Antibody variants against a Rhizobium/Agrobacterium histidine kinase

Target, a histidine kinase from the Rhizobium/Agrobacterium group: MQSIHRPDGDPTLDNAVEAIRPSFDDLVSLANVRVEAAAGPDMPEVFVALARRAESMGWTLDVAEEAIRKLAHELLGARGAFLD

Starting antibody Fv, numbered sequentially along each chain: VH: QVQLVQSGAEVKKPGASVKVSCKASGYSFLIYAIHWVRQAPGQGLEWMGRILPRYTTAKYAPRLQDRVTMTRDTSTSTVYMELSSLRSEDTAVYYCARMPLLVIDEDDDMDYWGQGTTVTVSS VL: DVVMTQSPLSLPVTLGQPASISCKSSQSLLNFLGITALNWFQQRPGQSPRRLIYKASNRDSGVPDRFSGSGSGTDFTLKISRVEAEDVGVYYCMQTTQLPLTFGQGTRLEIK

The two are predicted to dock like this:
């Protein structure tokens, strides 16, 4: 699992997304997780744990969870865009 | 029924390249990683890399990163592994696999493997 | 890279007798989720590999209960309580704590 970058500027959602992306990609590669559930209100525990890891690096939990939802939406949304 | 079907056997000369295909069916192609694992005759398993079909950039084993490229075609739900500058030690069976190898929940899926593609590199 | 070391590399066993395979990792396989990221695979002659055990000790669906995994940290064991003829093959441990994924060298189980 790659390290999550600490915030080193404005701790915006977009910055959190890019900080978390490498770890999110590794997690999805290693586990057959339900990415569609990560995009919804009942985030699977593996993604909650990833958000808590981001929190330990200095991101707020709310921003980290929303960043993970955005990453899940990007993965699922691209599939939808290709399929529509 | 998740299924991974690989292209047929290849015979190559040293210095050539080989491109093995792996056609996926029965699941949401874009959101599950496909791993490539090879096995030289009488030898063990070696992880080569993986691709997330949503992304064009894959991750590769450091020993192979200079010679391996993994791509995909979303319209055919197919991943490809290309190995260049072939050597005799690249003679192996090449497998694609959907391997849910890190499990949090008890509901994890089974692993699914292609049938294997034999690549023979000989003068 | 995490180095995975199996012993023995060759394991002749009498039918009906137990078998035990050791796997040692160069670093702890306890991941940030508190889960031991160690899998066991079986490869029967002429077949693709098949996962038997995940999280060091959990059997996959359809795996007979004579197979059991144990261990923590860096030391792991796969046991077969009573070897049957269908168990002939090569057994691999594999770590999933980080990329690159790495396998042990394999243990060839044979009936003597």
């Amino acid at each position: 699992m790659q390290s999550i970058h600490r915030p080193d500027g404005d701790p915006t959602l977009d910055n959190a997304v890019e900080a978390i992306r490498p770890s999110f990609d590794d997690l999805v590669s290693l586990a057959n997780v339900r990415v569609e559930a990560a995009a919804g209100p009942d985030m699977p525990e593996v993604f909650v744990a990833l958000a808590r890891r981001a929190e330990s690096m200095g991101w707020t939990l709310d921003v980290a969870e929303e960043a993970i939802r955005k990453l899940a939406h990007e993965l699922l949304g691209a599939r939808g865009a290709f399929l529509d | 029924q998740v299924q991974l079907v690989q292209s047929g056997a290849e015979v190559k000369k040293p210095g050539a390249s080989v491109k093995v295909s792996c056609k996926a069916s029965g699941y949401s192609f874009l959101i599950y990683a496909i791993h490539w694992v090879r096995q030289a005759p009488g030898q063990g398993l070696e992880w080569m890399g993986r691709i997330l079909p949503r992304y064009t950039t894959a991750k590769y084993a450091p020993r192979l990163q200079d010679r391996v490229t993994m791509t995909r075609d979303t319209s055919t739900s197919t991943v490809y592994m290309e190995l260049s500058s072939l050597r005799s030690e690249d003679t192996a069976v090449y497998y694609c696999a959907r391997m849910p190898l890190l499990v949090i929940d008890e509901d994890d899926d089974m692993d699914y493997w292609g049938q294997g593609t034999t690549v023979t590199v000989s003068s | 890279d995490v180095v995975m070391t199996q012993s023995p590399l060759s394991l002749p066993v009498t039918l009906g007798q137990p078998a035990s395979i050791s796997c040692k990792s160069s670093q702890s396989l306890l991941n940030f989720l508190g889960i031991t990221a160690l899998n066991w695979f079986q490869q029967r002659p002429g077949q693709s590999p098949r996962r038997l055990i995940y999280k060091a000790s959990n059997r996959d669906s359809g795996v007979p209960d004579r197979f059991s995994g144990s261990g923590s940290g860096t030391d792991f064991t796969l046991k077969i309580s009573r070897v049957e003829a269908e168990d002939v093959g090569v057994y691999y441990c594999m770590q999933t704590t980080q990329l690159p994924l790495t396998f042990g060298q394999g243990t060839r189980l044979e009936i003597k």

All structures and binding outcomes here are computed estimates, and none has been measured.

Round 1. VH Leu52 rests against target Asp25 and Val28, while VH Asp109 hydrogen-bonds to target Asn32. What does VH Leu52Ile + VH Asp109Leu do? Prediction: Binding is about the same, so the starting design remains the running best. VH Ile52 touches only target Val28, VH Leu109 makes no lasting contact, and VH Arg54 loses its hydrogen bond to the backbone of target Glu74. The lost contacts may matter little, or the two swaps may offset each other.

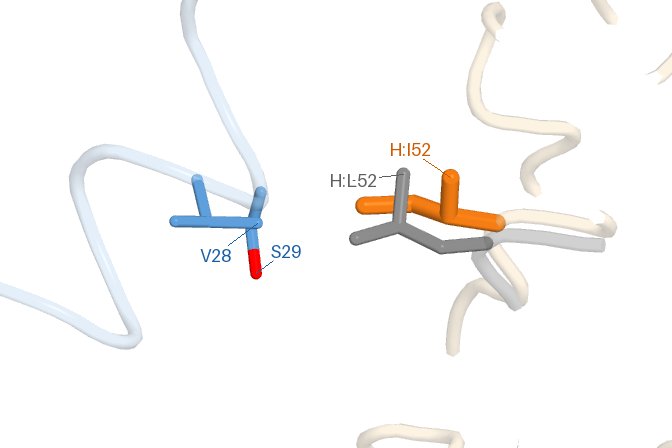
VH Leu52Ile beside target Val28 and Ser29, with the old binder overlaid on the new pose, the old side chain gray, the new one orange and target residues blue. In every panel, a dashed line is a polar contact in that particular model; the text counts only contacts that most of the models share.

Round 2. VH Ser28 has no consistent contact with the target. VH Leu102 lies against target Leu30 and Ala31, and its backbone hydrogen-bonds to that of Leu30. How does VH Ser28Glu + VH Leu102Tyr fare? Prediction: The variant is expected to bind far more weakly. It cannot be placed reliably on the target, so its contacts are unknown. Tyrosine may be too bulky to preserve the backbone pairing, though neither swap is tested alone.

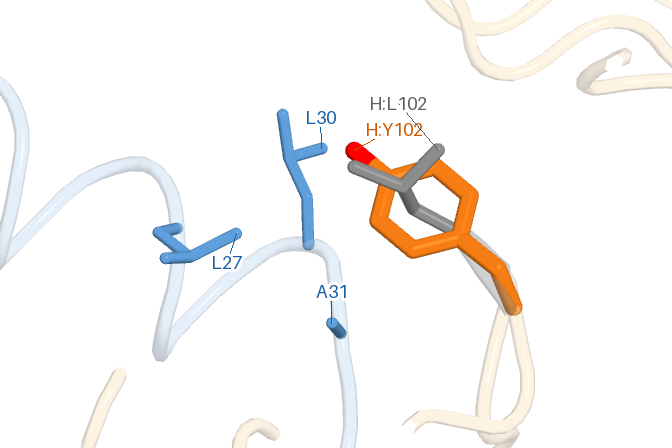
VH Leu102Tyr with target Leu27, Leu30 and Ala31.

Round 3. VL Phe32 contacts target Met1, Ala49 and Arg53. What follows from VL Phe32Val? Prediction: Binding is essentially unchanged, and the swap is not kept. The antibody shifts on the target, with valine still reaching Met1 and Arg53 but no longer Ala49. A smaller nonpolar side chain seems able to do much of the ring's job.

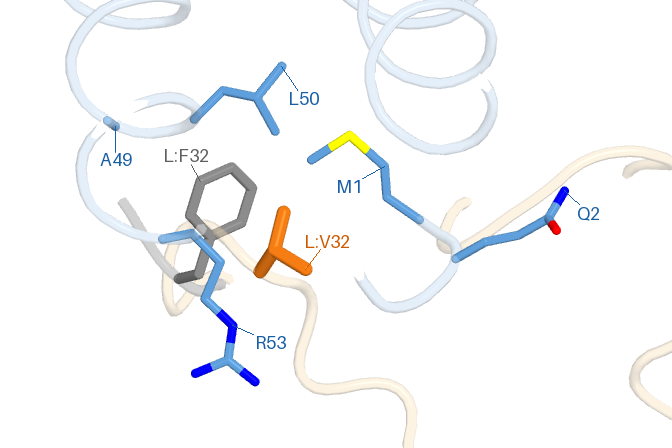
VL Phe32Val with target Met1, Ala49 and Arg53.

Round 4. With the same ring lying against target Met1, Ala49 and Arg53, what does VL Phe32Lys do? Prediction: Much weaker binding is expected, and no dependable arrangement of the complex emerges. Since valine is tolerated, loss of the ring is an unlikely explanation. More plausibly, lysine brings a positive charge onto a largely nonpolar patch, next to the positive target Arg53.

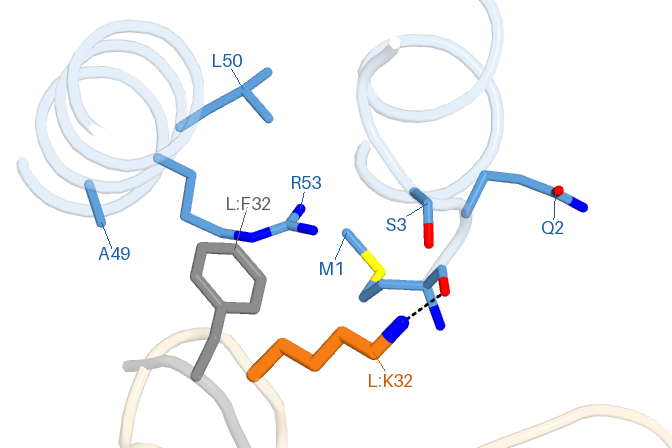
VL Phe32Lys with target Met1, Ala49, Leu50 and Arg53.

Round 5. The methyl group of VH Ala33 sits against target Ser29. How does VH Ala33Val compare with the running best? Prediction: It is predicted to bind more weakly, and its position on the target is uncertain. Valine branches close to the backbone, so it probably needs more room than this close approach to the target helix allows.

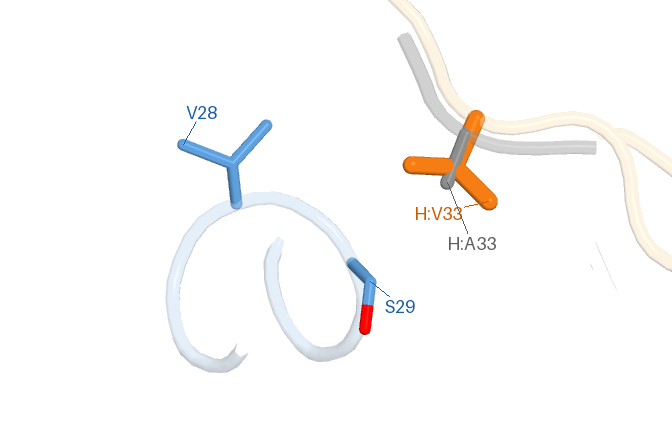
VH Ala33Val with target Val28 and Ser29.

Round 6. VH Arg50 forms a salt bridge with target Asp26 and a hydrogen bond with target Ser29, while VH Leu52 touches target Asp25 and Val28. What is the effect of VH Arg50Phe + VH Leu52Val? Prediction: Modelled binding weakens, with no trustworthy structure to inspect. Phenylalanine can supply neither of arginine's polar interactions, which is a likely cause, but the shorter valine could contribute too.

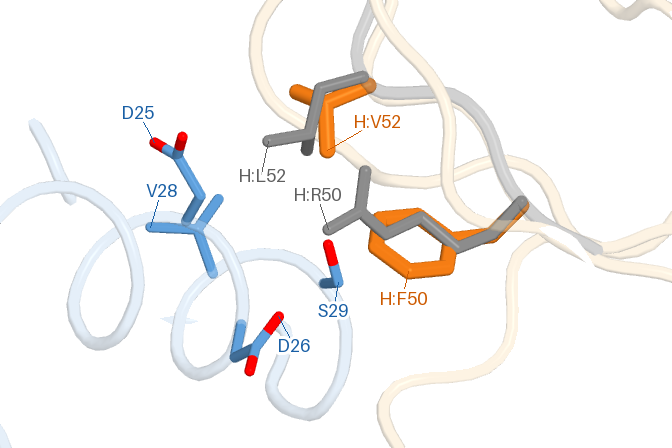
VH Arg50Phe + VH Leu52Val overlaid on the earlier design's pose, with target Asp25, Asp26, Val28 and Ser29.

Round 7. VH Arg54 hydrogen-bonds to the backbone of target Glu74 and leans on target Leu75 and Ala78. VL Thr96 just grazes target Leu30. What happens with VH Arg54Lys + VL Thr96Phe? Prediction: The antibody is predicted to bind far more weakly, and its contacts cannot be assigned. Lysine keeps the charge but lacks arginine's reach and broad hydrogen-bonding group, while phenylalanine may crowd its surroundings. Either swap could be responsible.

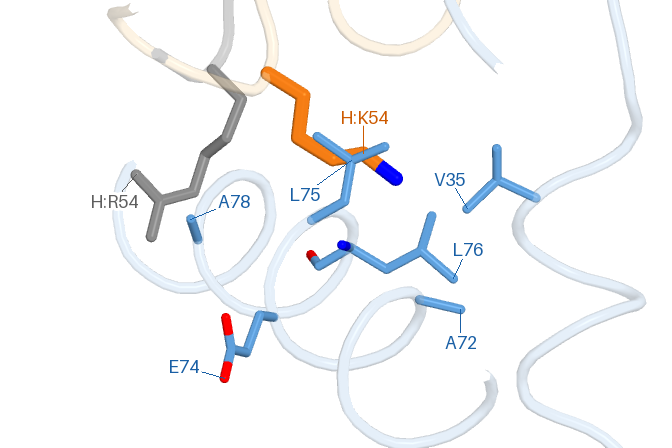
VH Arg54Lys overlaid on the earlier design's pose, with target Glu74, Leu75, Leu76 and Ala78.

Round 8. VH Leu102 pairs its backbone with target Leu30 and presses against both that residue and target Ala31. How does VH Leu102Val fare? Prediction: Weaker binding is expected, and the complex has no well-defined geometry. Valine is also hydrophobic, so shape is the likelier issue: it may fall short of the target surface or disturb the backbone pairing.

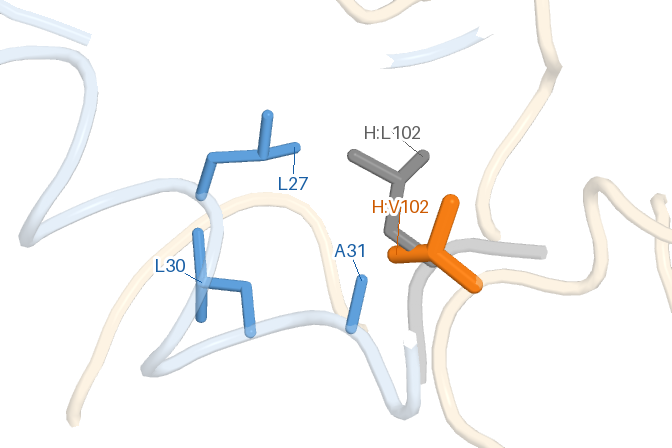
VH Leu102Val with target Leu27, Leu30 and Ala31.

Round 9. VH Leu101 shares a backbone hydrogen bond with target Leu30, which VL Thr96 only brushes. What does VH Leu101Ile + VL Thr96His do? Prediction: Binding stays roughly level, and the running best stands. In a shifted complex, VH Ile101 rests on target Leu30 without the hydrogen bond, and VL His96 still only brushes it. VH Ala33 and VH His35 lose their contacts with target Ser29, and VH Arg50 loses its salt bridge. The contacts do not explain why these losses cost so little.

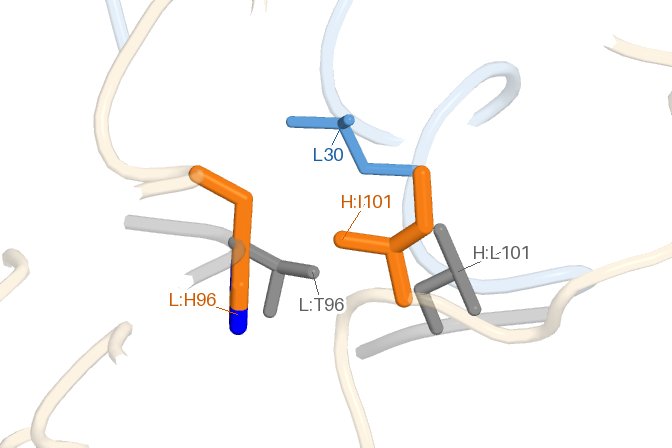
VH Leu101Ile + VL Thr96His with target Leu30.

Round 10. VL Phe32 meets target Met1, Ala49 and Arg53, and its neighbor VL Leu33 meets target Val46 and Ala49. What comes of VL Phe32Val + VL Leu33Phe? Prediction: Computed binding is far weaker, with no reliable placement on the target. The valine alone makes little difference in round 3, which points to VL Leu33Phe or to the combination. A rigid ring may not fit where leucine meets the target helix.

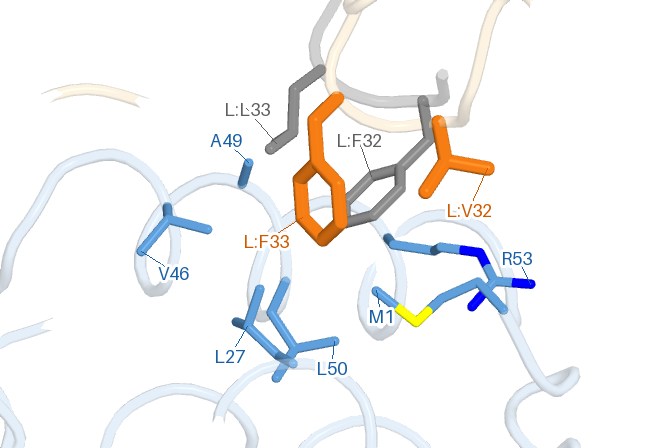
VL Phe32Val + VL Leu33Phe with target Met1, Val46, Ala49 and Arg53.

Round 11. VL Leu99 makes only glancing contact with target Asp26. How does VL Leu99Phe compare? Prediction: It is predicted to bind more tightly and becomes the running best. The ring lies against target Asp26 and Leu30, probably filling space that leucine leaves open along the helix. Elsewhere, VH Arg54 moves its hydrogen bond from the backbone of target Glu74 to that of Leu76.

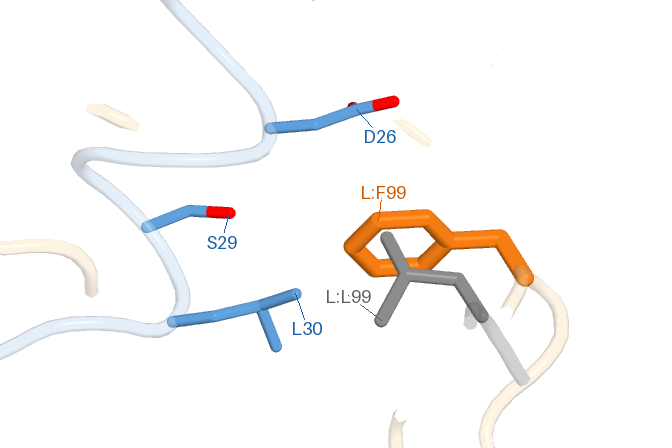
VL Leu99Phe with target Asp26, Ser29 and Leu30.

Round 12. In the new running best, VH Ala33 still sits against target Ser29. What does VH Ala33Thr do? Prediction: This variant is expected to bind more weakly and is set aside. Threonine only skims target Val28 and Ser29, VH Ile31 loses touch with target Leu75, and the salt bridge from VH Arg50 to target Asp26 disappears. As with valine, a branched side chain seems to push the helix away, and a hydroxyl does not appear to compensate.

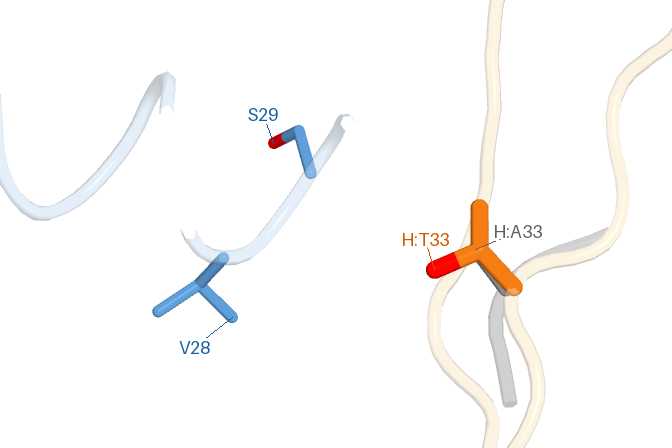
VH Ala33Thr with target Val28 and Ser29, the old binder overlaid on the new pose.

Round 13. VH Pro100 rests on target Asn32, and VL Thr96 lightly touches target Leu30. What is the effect of VH Pro100Asn + VL Thr96Ala? Prediction: The antibody is predicted to bind far more tightly, and both swaps join the running best. VH Asn100 contacts target Ala31 and Asn32 and hydrogen-bonds to the Asn32 backbone, while VL Ala96 keeps only a light touch on target Leu30. An amide can pair with a loop's exposed backbone as proline's ring cannot, which may explain the gain. Alanine could also relieve crowding, however, and neither swap is isolated.

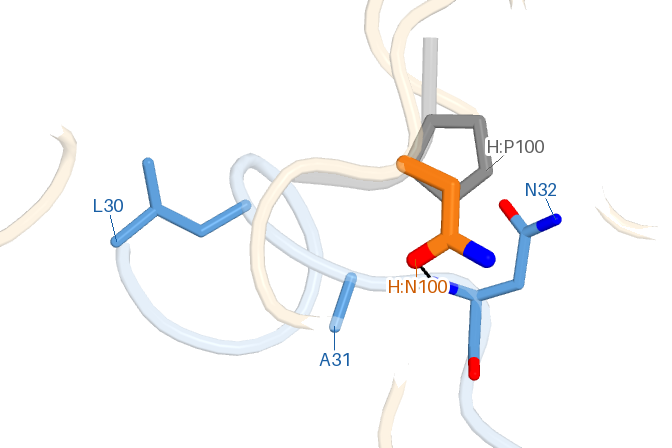
VH Pro100Asn with target Leu30, Ala31 and Asn32.

Round 14. VH Leu52 still lies against target Asp25 and Val28. What happens when VH Leu52Ile is made by itself on the running best? Prediction: Tighter binding is expected, and the swap is carried forward. Isoleucine contacts target Asp25 and Ser29, and VH Tyr55 gains a hydrogen bond to that aspartate, suggesting that the loop settles better against the helix. In round 1, the accompanying swap or the different background may have hidden this benefit.

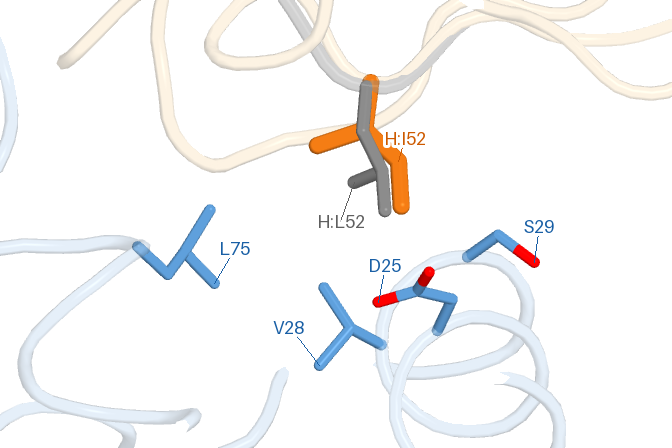
VH Leu52Ile with target Asp25, Val28, Ser29 and Leu75.

Round 15. The backbone of VL Thr97 hydrogen-bonds to the backbone of target Met1. How does VL Thr97Gly fare? Prediction: Binding is about the same, so the running best keeps threonine. Glycine preserves the hydrogen bond, presumably because a bond between backbones needs no particular side chain here.

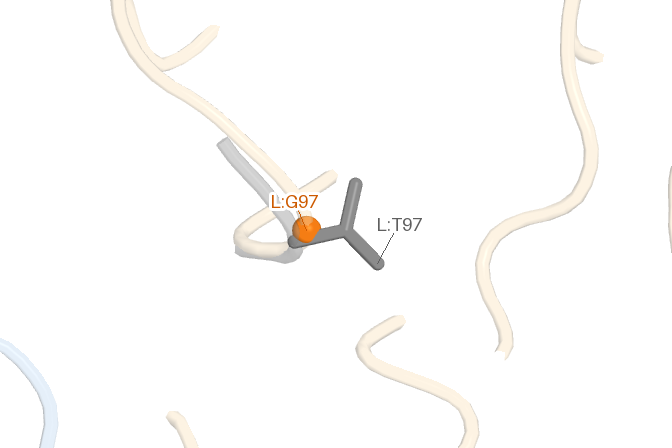
VL Thr97Gly, with no target residue near enough to be drawn.

The overall best design carries VH Leu52Ile + VH Pro100Asn + VL Thr96Ala + VL Leu99Phe. It is predicted to bind far more tightly than the start, and its interface is modelled with confidence.

Its sequence: VH: QVQLVQSGAEVKKPGASVKVSCKASGYSFLIYAIHWVRQAPGQGLEWMGRIIPRYTTAKYAPRLQDRVTMTRDTSTSTVYMELSSLRSEDTAVYYCARMNLLVIDEDDDMDYWGQGTTVTVSS VL: DVVMTQSPLSLPVTLGQPASISCKSSQSLLNFLGITALNWFQQRPGQSPRRLIYKASNRDSGVPDRFSGSGSGTDFTLKISRVEAEDVGVYYCMQATQFPLTFGQGTRLEIK

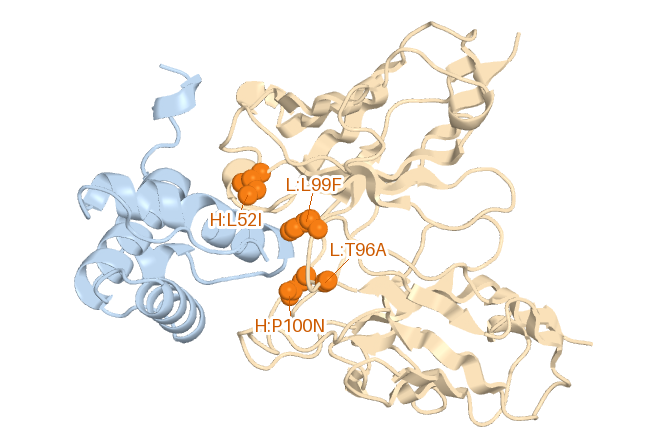
The whole final complex, with the target pale blue, the antibody pale orange and the side chains that differ from the start as orange spheres.

The predictions favor a binder that fits closely along the target from Asp25 to Asn32. The acidic end of this stretch suits charged and polar partners: VH Arg50 and VH Lys59 form salt bridges with target Asp26, and VH Tyr55 hydrogen-bonds to target Asp25. Alongside them, isoleucine at VH 52 and phenylalanine at VL 99 are each favored over leucine. Further along, the target offers its backbone for hydrogen bonds, at Ser29 to VH His35, at Leu30 to VH Leu101 and VH Leu102, and at Asn32 to VH Asn100. That asparagine is favored in combination with a small alanine at VL 96.

Around this core, the models favor nonpolar side chains at VL 32 and VL 33, facing target Met1, Val46 and Ala49, and they retain VH Arg54 against the backbone of target Leu75 and Leu76. They disfavor branched replacements for VH Ala33, lysine at VL 32 and shortening VH Leu102 to valine. Large aromatic residues at VH 50, VH 102, VL 33 and VL 96 also look risky, although that evidence comes only from paired swaps.